Q: The target is 5-hydroxyisourate hydrolase from Bacteroidota. What chemical problem does the site pose?

A: It mixes greasy and aromatic side chains with histidines and positive charges, so a binder must cover the former without stranding polar groups. All structures and outcomes here are computed, not measured.

Q: These are the starting sequences.

Target: MKKLFFLLLLCSSLAFSQEKFQLSTHILDISKGTGAPNVEVELRKQDNTNQNWLYVDKKMTDDKGRIKEFLPMNNSNFGIYKLIFKTKPYFANNKQESFYPFIEVVFEIKDNEHYHVPITLSANGYSTYRGN

Binder: DNDSGDEADKLVVKDGIRYLVNAKYVEFGAKENEYAVLIRIFKINDDGSLELVDAALIPVKDNDLKIEVDAEVEGDEIVVTVRLVNQ

Modelled complex:
Amino acid sequence: MKKLFFLLLLCSSLAFSQEKFQLSTHILDISKGTGAPNVEVELRKQDNTNQNWLYVDKKMTDDKGRIKEFLPMNNSNFGIYKLIFKTKPYFANNKQESFYPFIEVVFEIKDNEHYHVPITLSANGYSTYRGN
Amino acid sequence: DNDSGDEADKLVVKDGIRYLVNAKYVEFGAKENEYAVLIRIFKINDDGSLELVDAALIPVKDNDLKIEVDAEVEGDEIVVTVRLVNQ
């Protein structure tokens, strides 16, 4: 029965499912007209009992300024979150000063739909909206 | 005045100050091939450097139409017109 067991393991190994993710973001540098790469973005969730911000994860934007795979889709991610865009090193690397030491965007996940929470960015301004 | 089709510029003068109005296609969105037109107004400083003073981002379905931009002073405002046209 070792051959049958090996075949079952092989089928199991070949059937990798990718994790689905419920959150993405994108940073558009509107001064350059391009995405902002290599920006660290931290995700925190508000504890519904004491309003503290609990660490969830942190990731870097890719070469087009995106984080596509934030917050794995599982049973329920309902709650209040914030993204912390750590933009100061990005501007320092471009020899720029920014008014903002970092940018926080607070939002609420209320369903099992995907959430896209991007920013546009310049040294002295930002905007955000719910994307798709 | 640069008119490459995927980007367009217009120079305008308001109260003796030169401004560069720019419109270009950018990728912006959760997925690849999600596009917008980024409209920027730069102040042109005396040393020739550009200072961003305003911007707008307009989601669009495709990036295959030519961008045309015009800008005029109306009162105390710069009015920008952006058109997406067939080549």
């Amino acid at each position: 029965m070792k051959k049958l067991f090996f075949l079952l393991l092989l089928c199991s190994s070949l059937a990798f499912s990718q994790e689905k993710f419920q959150l993405s973001t994108h940073i558009l540098d509107i001064s350059k007209g391009t995405g902002a790469p290599n920006v660290e973005v931290e995700l925190r969730k508000q504890d519904n009992t004491n309003q503290n911000w609990l660490y969830v994860d942190k990731k870097m934007t890719d070469d087009k300024g995106r984080i596509k795979e934030f917050l794995p889709m599982n049973n329920s991610n309902f709650g209040i979150y914030k993204l912390i865009f750590k933009t100061k090193p990005y501007f320092a690397n471009n020899k720029q000063e920014s008014f903002y030491p970092f940018i926080e965007v607070v939002f609420e996940i209320k369903d099992n739909e995907h959430y896209h929470v991007p920013i546009t960015l310049s040294a002295n301004g930002y905007s955000t909206y719910r994307g798709n | 005045d640069n008119d490459s089709g995927d980007e367009a510029d217009k120079l305008v003068v308001k109260d003796g100050i030169r401004y560069l109005v720019n419109a270009k296609y950018v990728e912006f969105g959760a997925k690849e091939n999600e596009y917008a037109v980024l409209i920027r107004i730069f102040k042109i400083n005396d040393d020739g450097s550009l200072e961003l003073v305003d911007a707008a981002l307009i989601p669009v379905k495709d990036n295959d139409l030519k961008i045309e931009v015009d800008a005029e002073v109306e009162g105390d405002e710069i009015v920008v017109t952006v058109r997406l046209v067939n080549q």

How do they meet?

A: The binder's V26, L38, L52 and L57 lie against target L28 and I30, and its F28 against target Y129. Binder E27 and E32 form salt bridges with target R66 and K68.

Q: Can I order E27->D, K31->N and P59->F together without losing binding?

A: Yes, predicted binding improves. On the binder's second strand, D27 keeps the salt bridge to target R66 and adds a backbone hydrogen bond. Loop residue 31 leaves R66 for target G131, and F59, on the fourth strand, reaches target Y129, which proline did not. Binder E32 trades target K68 for H116. No swap can take sole credit, but all three carry forward into the best design so far.

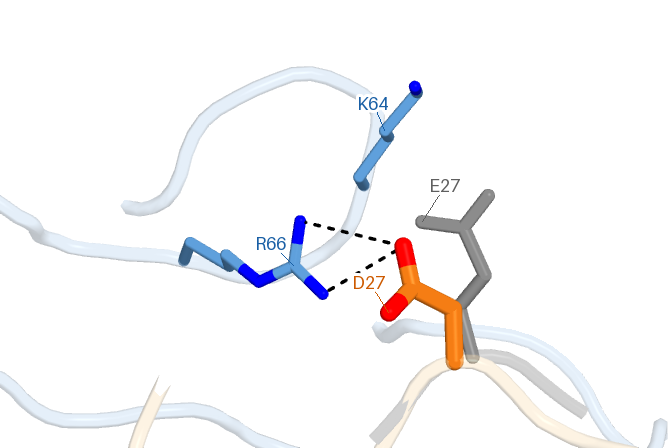
E27->D near target K64 and R66, with the old side chain gray, the new one orange and target residues blue. Here and below, any dashes link polar atoms that lie close in one sampled model; some don't hold up in repeat predictions, and the text doesn't count them.

Q: If that design carried V26->P, N31->Q and A55->G, would binding get stronger?

A: No, it is predicted to weaken sharply, with no reliable placement on the target. Binder V26 covered target L28, N31 met G131, and A55 grazed I30. Proline and glycine may unsettle the strands holding 26 and 55, though the swaps cannot be separated.

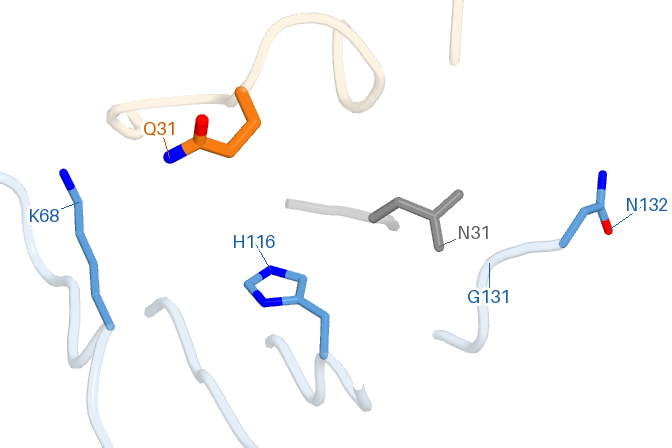
N31->Q, overlaid on the earlier pose, near target K68, H116, G131 and N132.

Q: Does E32->N weaken or strengthen the grip?

A: It weakens it greatly in the prediction, leaving no trustworthy complex. The binder's loop glutamate rested against target S24 and H116. Asparagine is shorter and neutral, so it may lack the reach or charge this basic neighborhood suits.

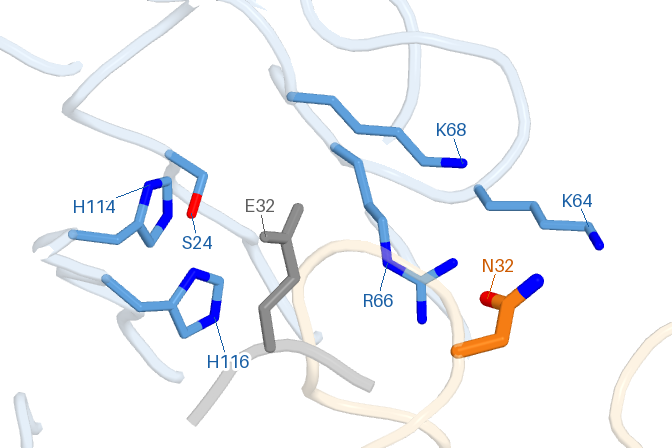
E32->N, overlaid on the earlier pose, near target S24, R66, K68 and H116.

Q: Are F28->H, A55->P and L57->H expected to increase affinity?

A: No, a large decrease is expected, and the binding mode becomes uncertain. Binder F28 nestled among target H26, L28, P118, I119, T120 and Y129, while L57 also touched Y129. Histidines bring polarity to these contacts and proline may distort the fourth strand; any could be responsible.

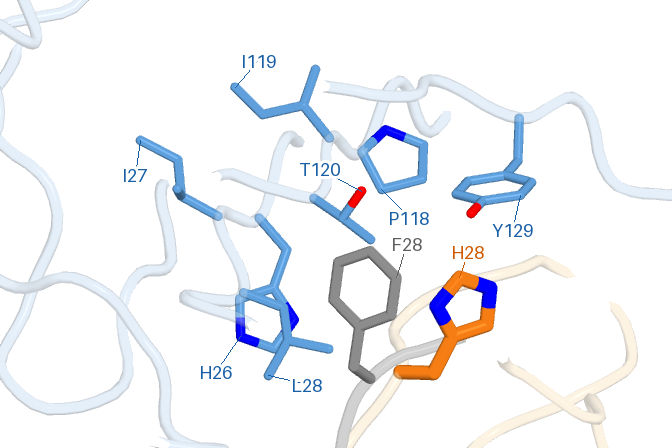
F28->H, overlaid on the earlier pose, near target H26, L28, P118 and Y129.

Q: Is the binder worse after E32->R than the best design so far?

A: Yes, it is predicted to bind far worse, without a dependable pose. Arginine replaces the acid beside target S24 and H116 with a positive charge. Since asparagine also fared badly, losing the carboxylate is a plausible shared cause.

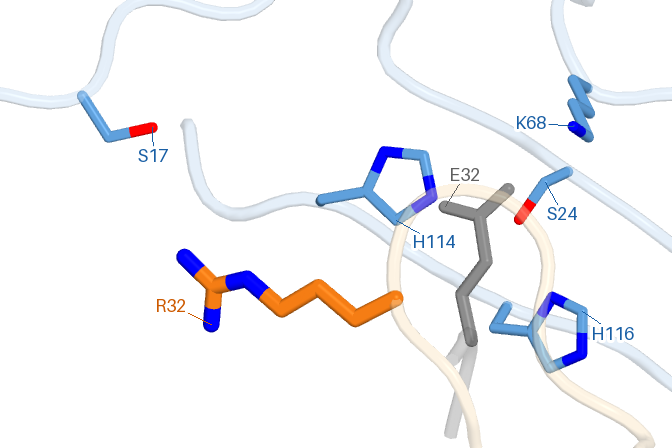
E32->R, overlaid on the earlier pose, near target S24, K68, H114 and H116.

Q: Any binding penalty from D27->E, F28->W and F59->P?

A: None is predicted, and no bonus either. Binder W28 keeps the phenylalanine's partners, and the longer E27 pairs with target K64 as well as R66. P59 gives up target Y129, and binder N31, E32 and L57 lose contacts, but G29 and A30 gain backbone hydrogen bonds. These changes may cancel, and the variant is not carried forward.

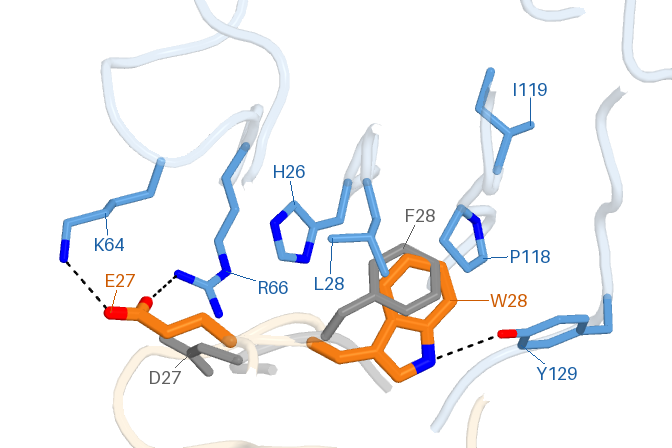
F28->W and D27->E near target H26, L28, K64, R66 and Y129.

Q: Can I order F28->Y, E32->Q and L57->F without worrying about binding?

A: No, predicted binding drops steeply, and no credible pose emerges. The binder gains a hydroxyl in the hollow F28 filled, loses its charge beside target H116, and adds bulk by target Y129. The result fits the other replacements of E32, without isolating it.

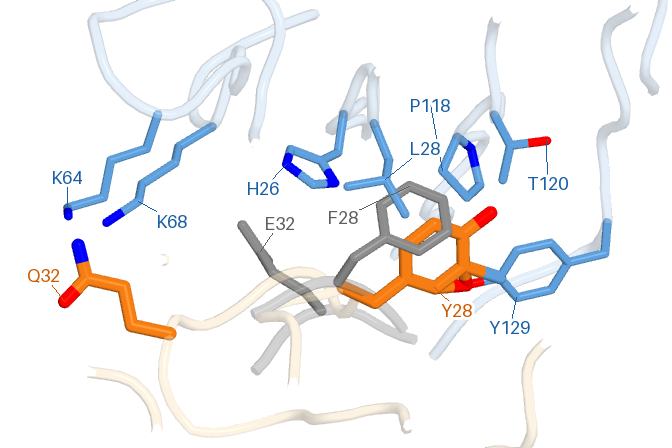
F28->Y and E32->Q near target H26, L28, K68, P118 and Y129.

Q: Would A55->Q make binding stronger?

A: No, modelled binding is much weaker. Glutamine presses against target I30, which alanine only brushed. Binder G29 and A30 gain backbone hydrogen bonds, but D27 loses its own to target R66, and N31 and E32 slip off target G131 and H116. The larger, polar side chain may nudge the binder out of position.

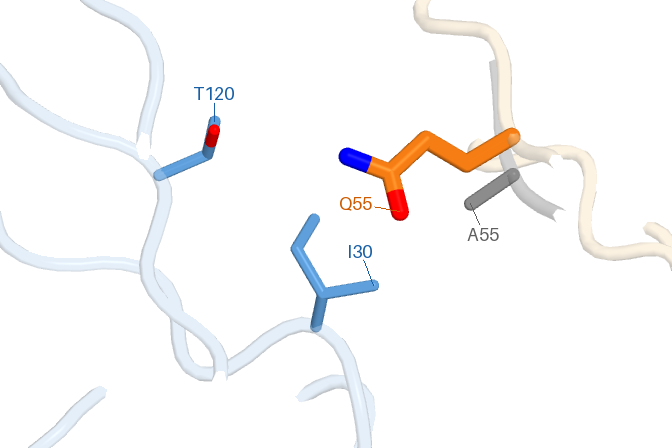
A55->Q near target I30 and T120.

Q: Does G29->P loosen or tighten the grip?

A: It loosens it severely in the prediction. Neither residue makes much contact from this binder loop. Although A30 gains a backbone hydrogen bond to target N132, binder K24 and D27 lose hydrogen bonds to target G33 and R66. The loop may need a backbone shape that glycine allows and proline forbids.

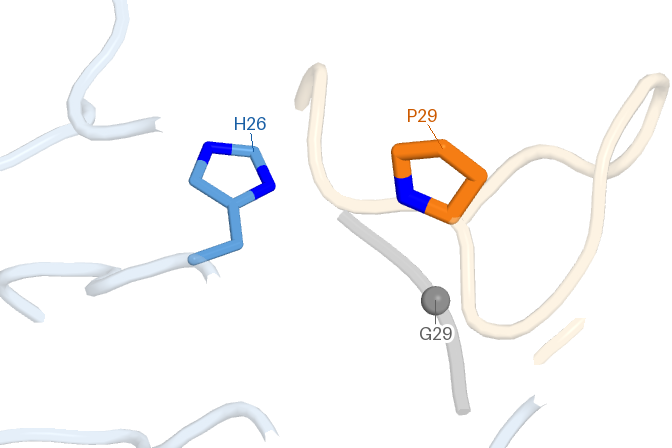
G29->P near target H26.

Q: Should R40->H increase affinity?

A: No, a large decrease is expected, with no convincing complex. From the binder's third strand, arginine hydrogen-bonded to the backbone of target S31. Histidine is probably too short to replace that donor.

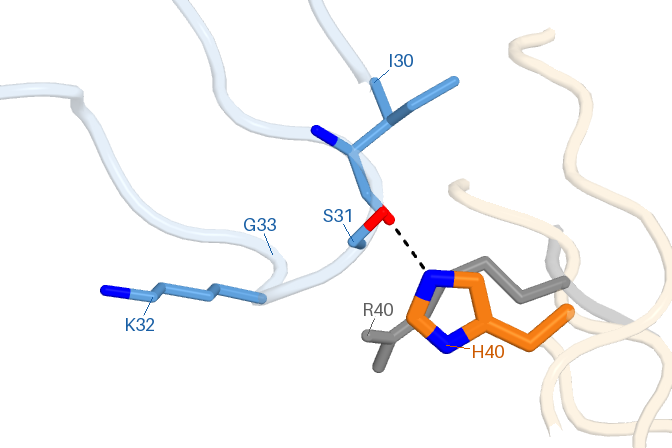
R40->H near target I30, S31, K32 and G33.

Q: Is it a worse binder after A30->P?

A: No, it is predicted to bind better. Binder A30 only skimmed the target, whereas proline settles against target Y129. Binder R40 adds a hydrogen bond to the backbone of target K32, though L57 leaves Y129. Proline suits aromatic faces and may also stiffen the loop. This swap joins the earlier three in the best design so far.

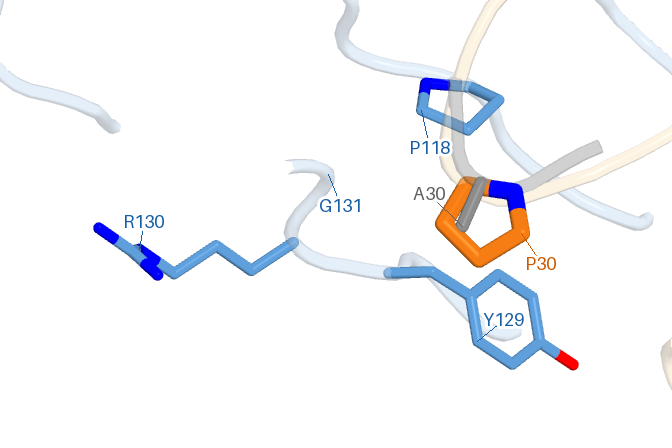
A30->P near target P118, Y129, R130 and G131.

Q: Is there a penalty for L38->F, L52->F and F59->Q?

A: Yes, a heavy predicted penalty, and the pose is unresolved. These binder strand residues met target I30, S31 and Y129, respectively. The new rings could crowd the target's loop, while glutamine removes an aromatic partner from Y129. Their shares are unknown.

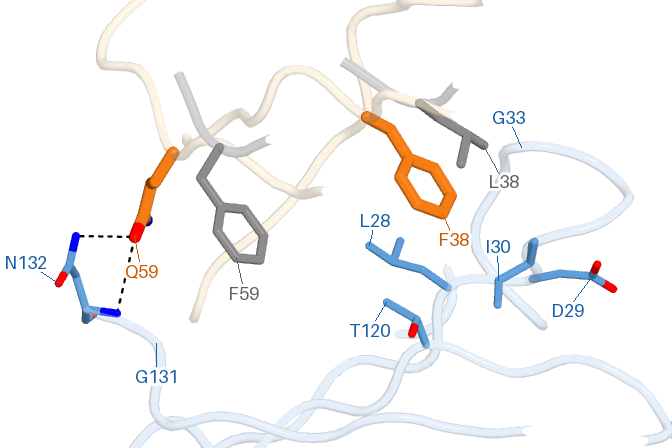
L38->F and F59->Q near target L28, I30, G33 and G131.

Q: Can I order N2->D, K14->L and P30->A without a loss?

A: No, predicted binding drops. Binder positions 2 and 14 have no lasting target contact before or after. Alanine gives up the proline's fit against target Y129, although binder L52 gains contact with target I30. Since proline helped on its own, its removal is the likeliest cause.

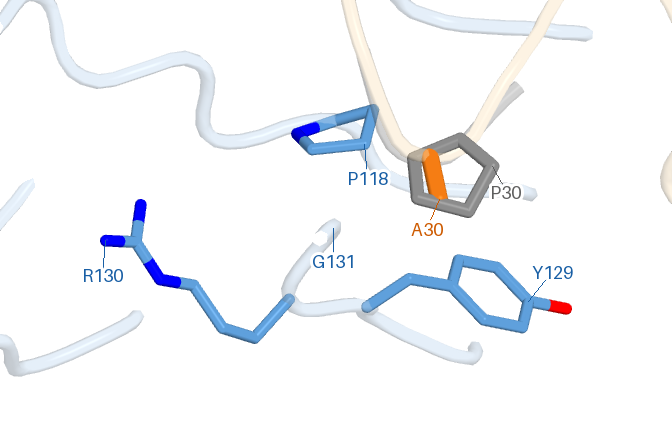
P30->A near target P118, Y129, R130 and G131.

Q: With L38->I, L52->F and F59->L, would binding get stronger?

A: No, it is predicted to be far weaker. Each new side chain keeps its old partner; binder I38 adds target G33, and F52 adds target I30. Yet the binder shifts, its P30 leaves target Y129, and its F28 loses target I119. Shape seems to matter here beyond greasiness.

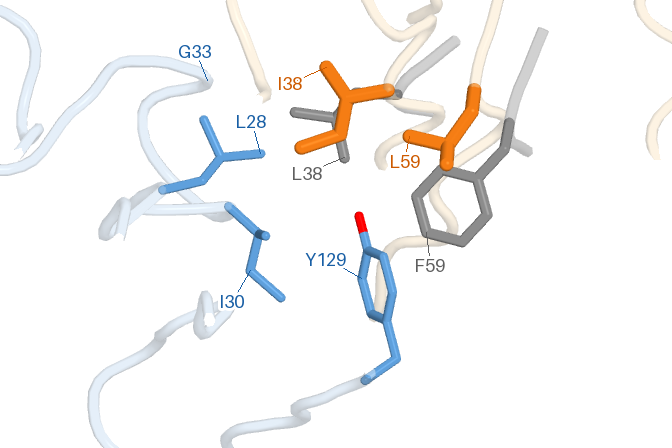
L38->I and F59->L near target L28, I30, G33 and Y129.

Q: Does F59->A weaken or strengthen the hold?

A: It weakens the modelled hold greatly. Alanine cannot reach target Y129, the binder moves, and its F28 loses target H26 and L28. The ring at 59 probably helps seat this design. Proline was tolerated there alongside E27 and W28, so the need may depend on context.

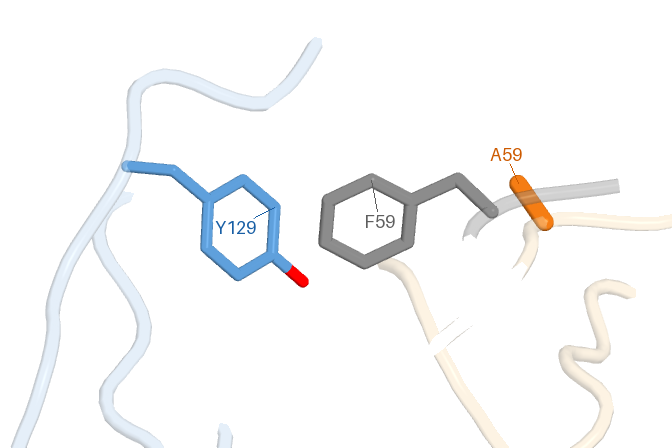
F59->A near target Y129.

Q: Are D1->E, F28->Y and N31->D expected to raise affinity?

A: No, a large fall is expected. The binder's first residue loses a faint contact with target K64. In a shifted pose, binder Y28 makes backbone hydrogen bonds to target H26 and H116 but keeps only Y129 of its packing partners. Binder D31 turns from target G131 to R66, and P30 leaves target Y129. The hydroxyl may suit the hollow poorly, but no variant tests it alone.

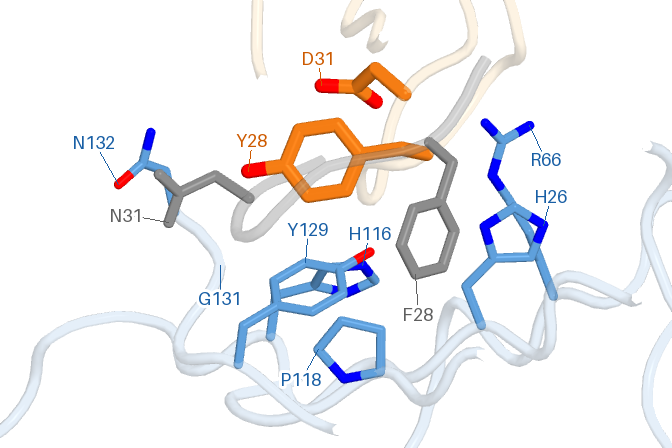
F28->Y and N31->D near target H26, R66, H116, Y129 and G131.

Q: Which design comes out best overall?

A: The one carrying E27->D, A30->P, K31->N and P59->F. It is predicted to bind far better than the start, with a confidently modelled interface.

Final binder: DNDSGDEADKLVVKDGIRYLVNAKYVDFGPNENEYAVLIRIFKINDDGSLELVDAALIFVKDNDLKIEVDAEVEGDEIVVTVRLVNQ

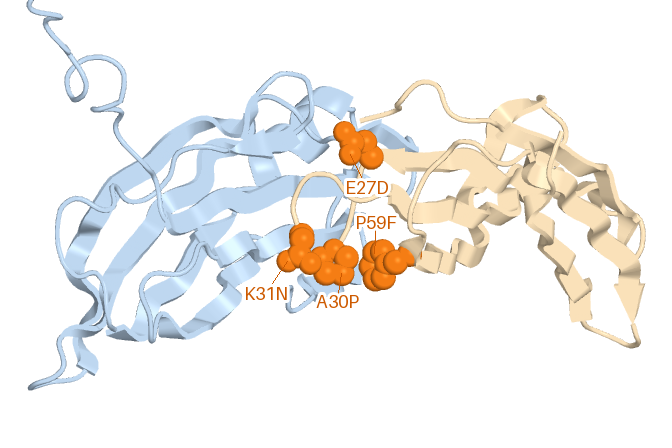
The whole final complex, with the target pale blue, the binder pale orange and side chains that differ from the start as orange spheres.

Q: What does this target want from a binder?

A: The predictions favor a large, mostly nonpolar ring at binder position 28, in the hollow lined by target H26, L28, P118 and Y129. Phenylalanine fits, and tryptophan was tolerated with other swaps. They also favor proline at 30 and phenylalanine at 59, both against target Y129.

Around that core, they favor an acid at binder 27 for target R66, glutamate at 32 by target H116, and arginine at 40 for the backbone of target S31 and K32. Binder V26, L38, L52 and L57 cover the stretch from target L28 to S31, and N31 meets target G131, though these were changed only in groups.

The predictions argue against proline at binder 29, glutamine at 55, histidine at 40, alanine at 59 and replacing the acid at 32. More tentatively, they discourage tyrosine or histidine at 28 and reshaping the leucines at 38 and 52. A new contact counts for little if it unseats the rest of the interface.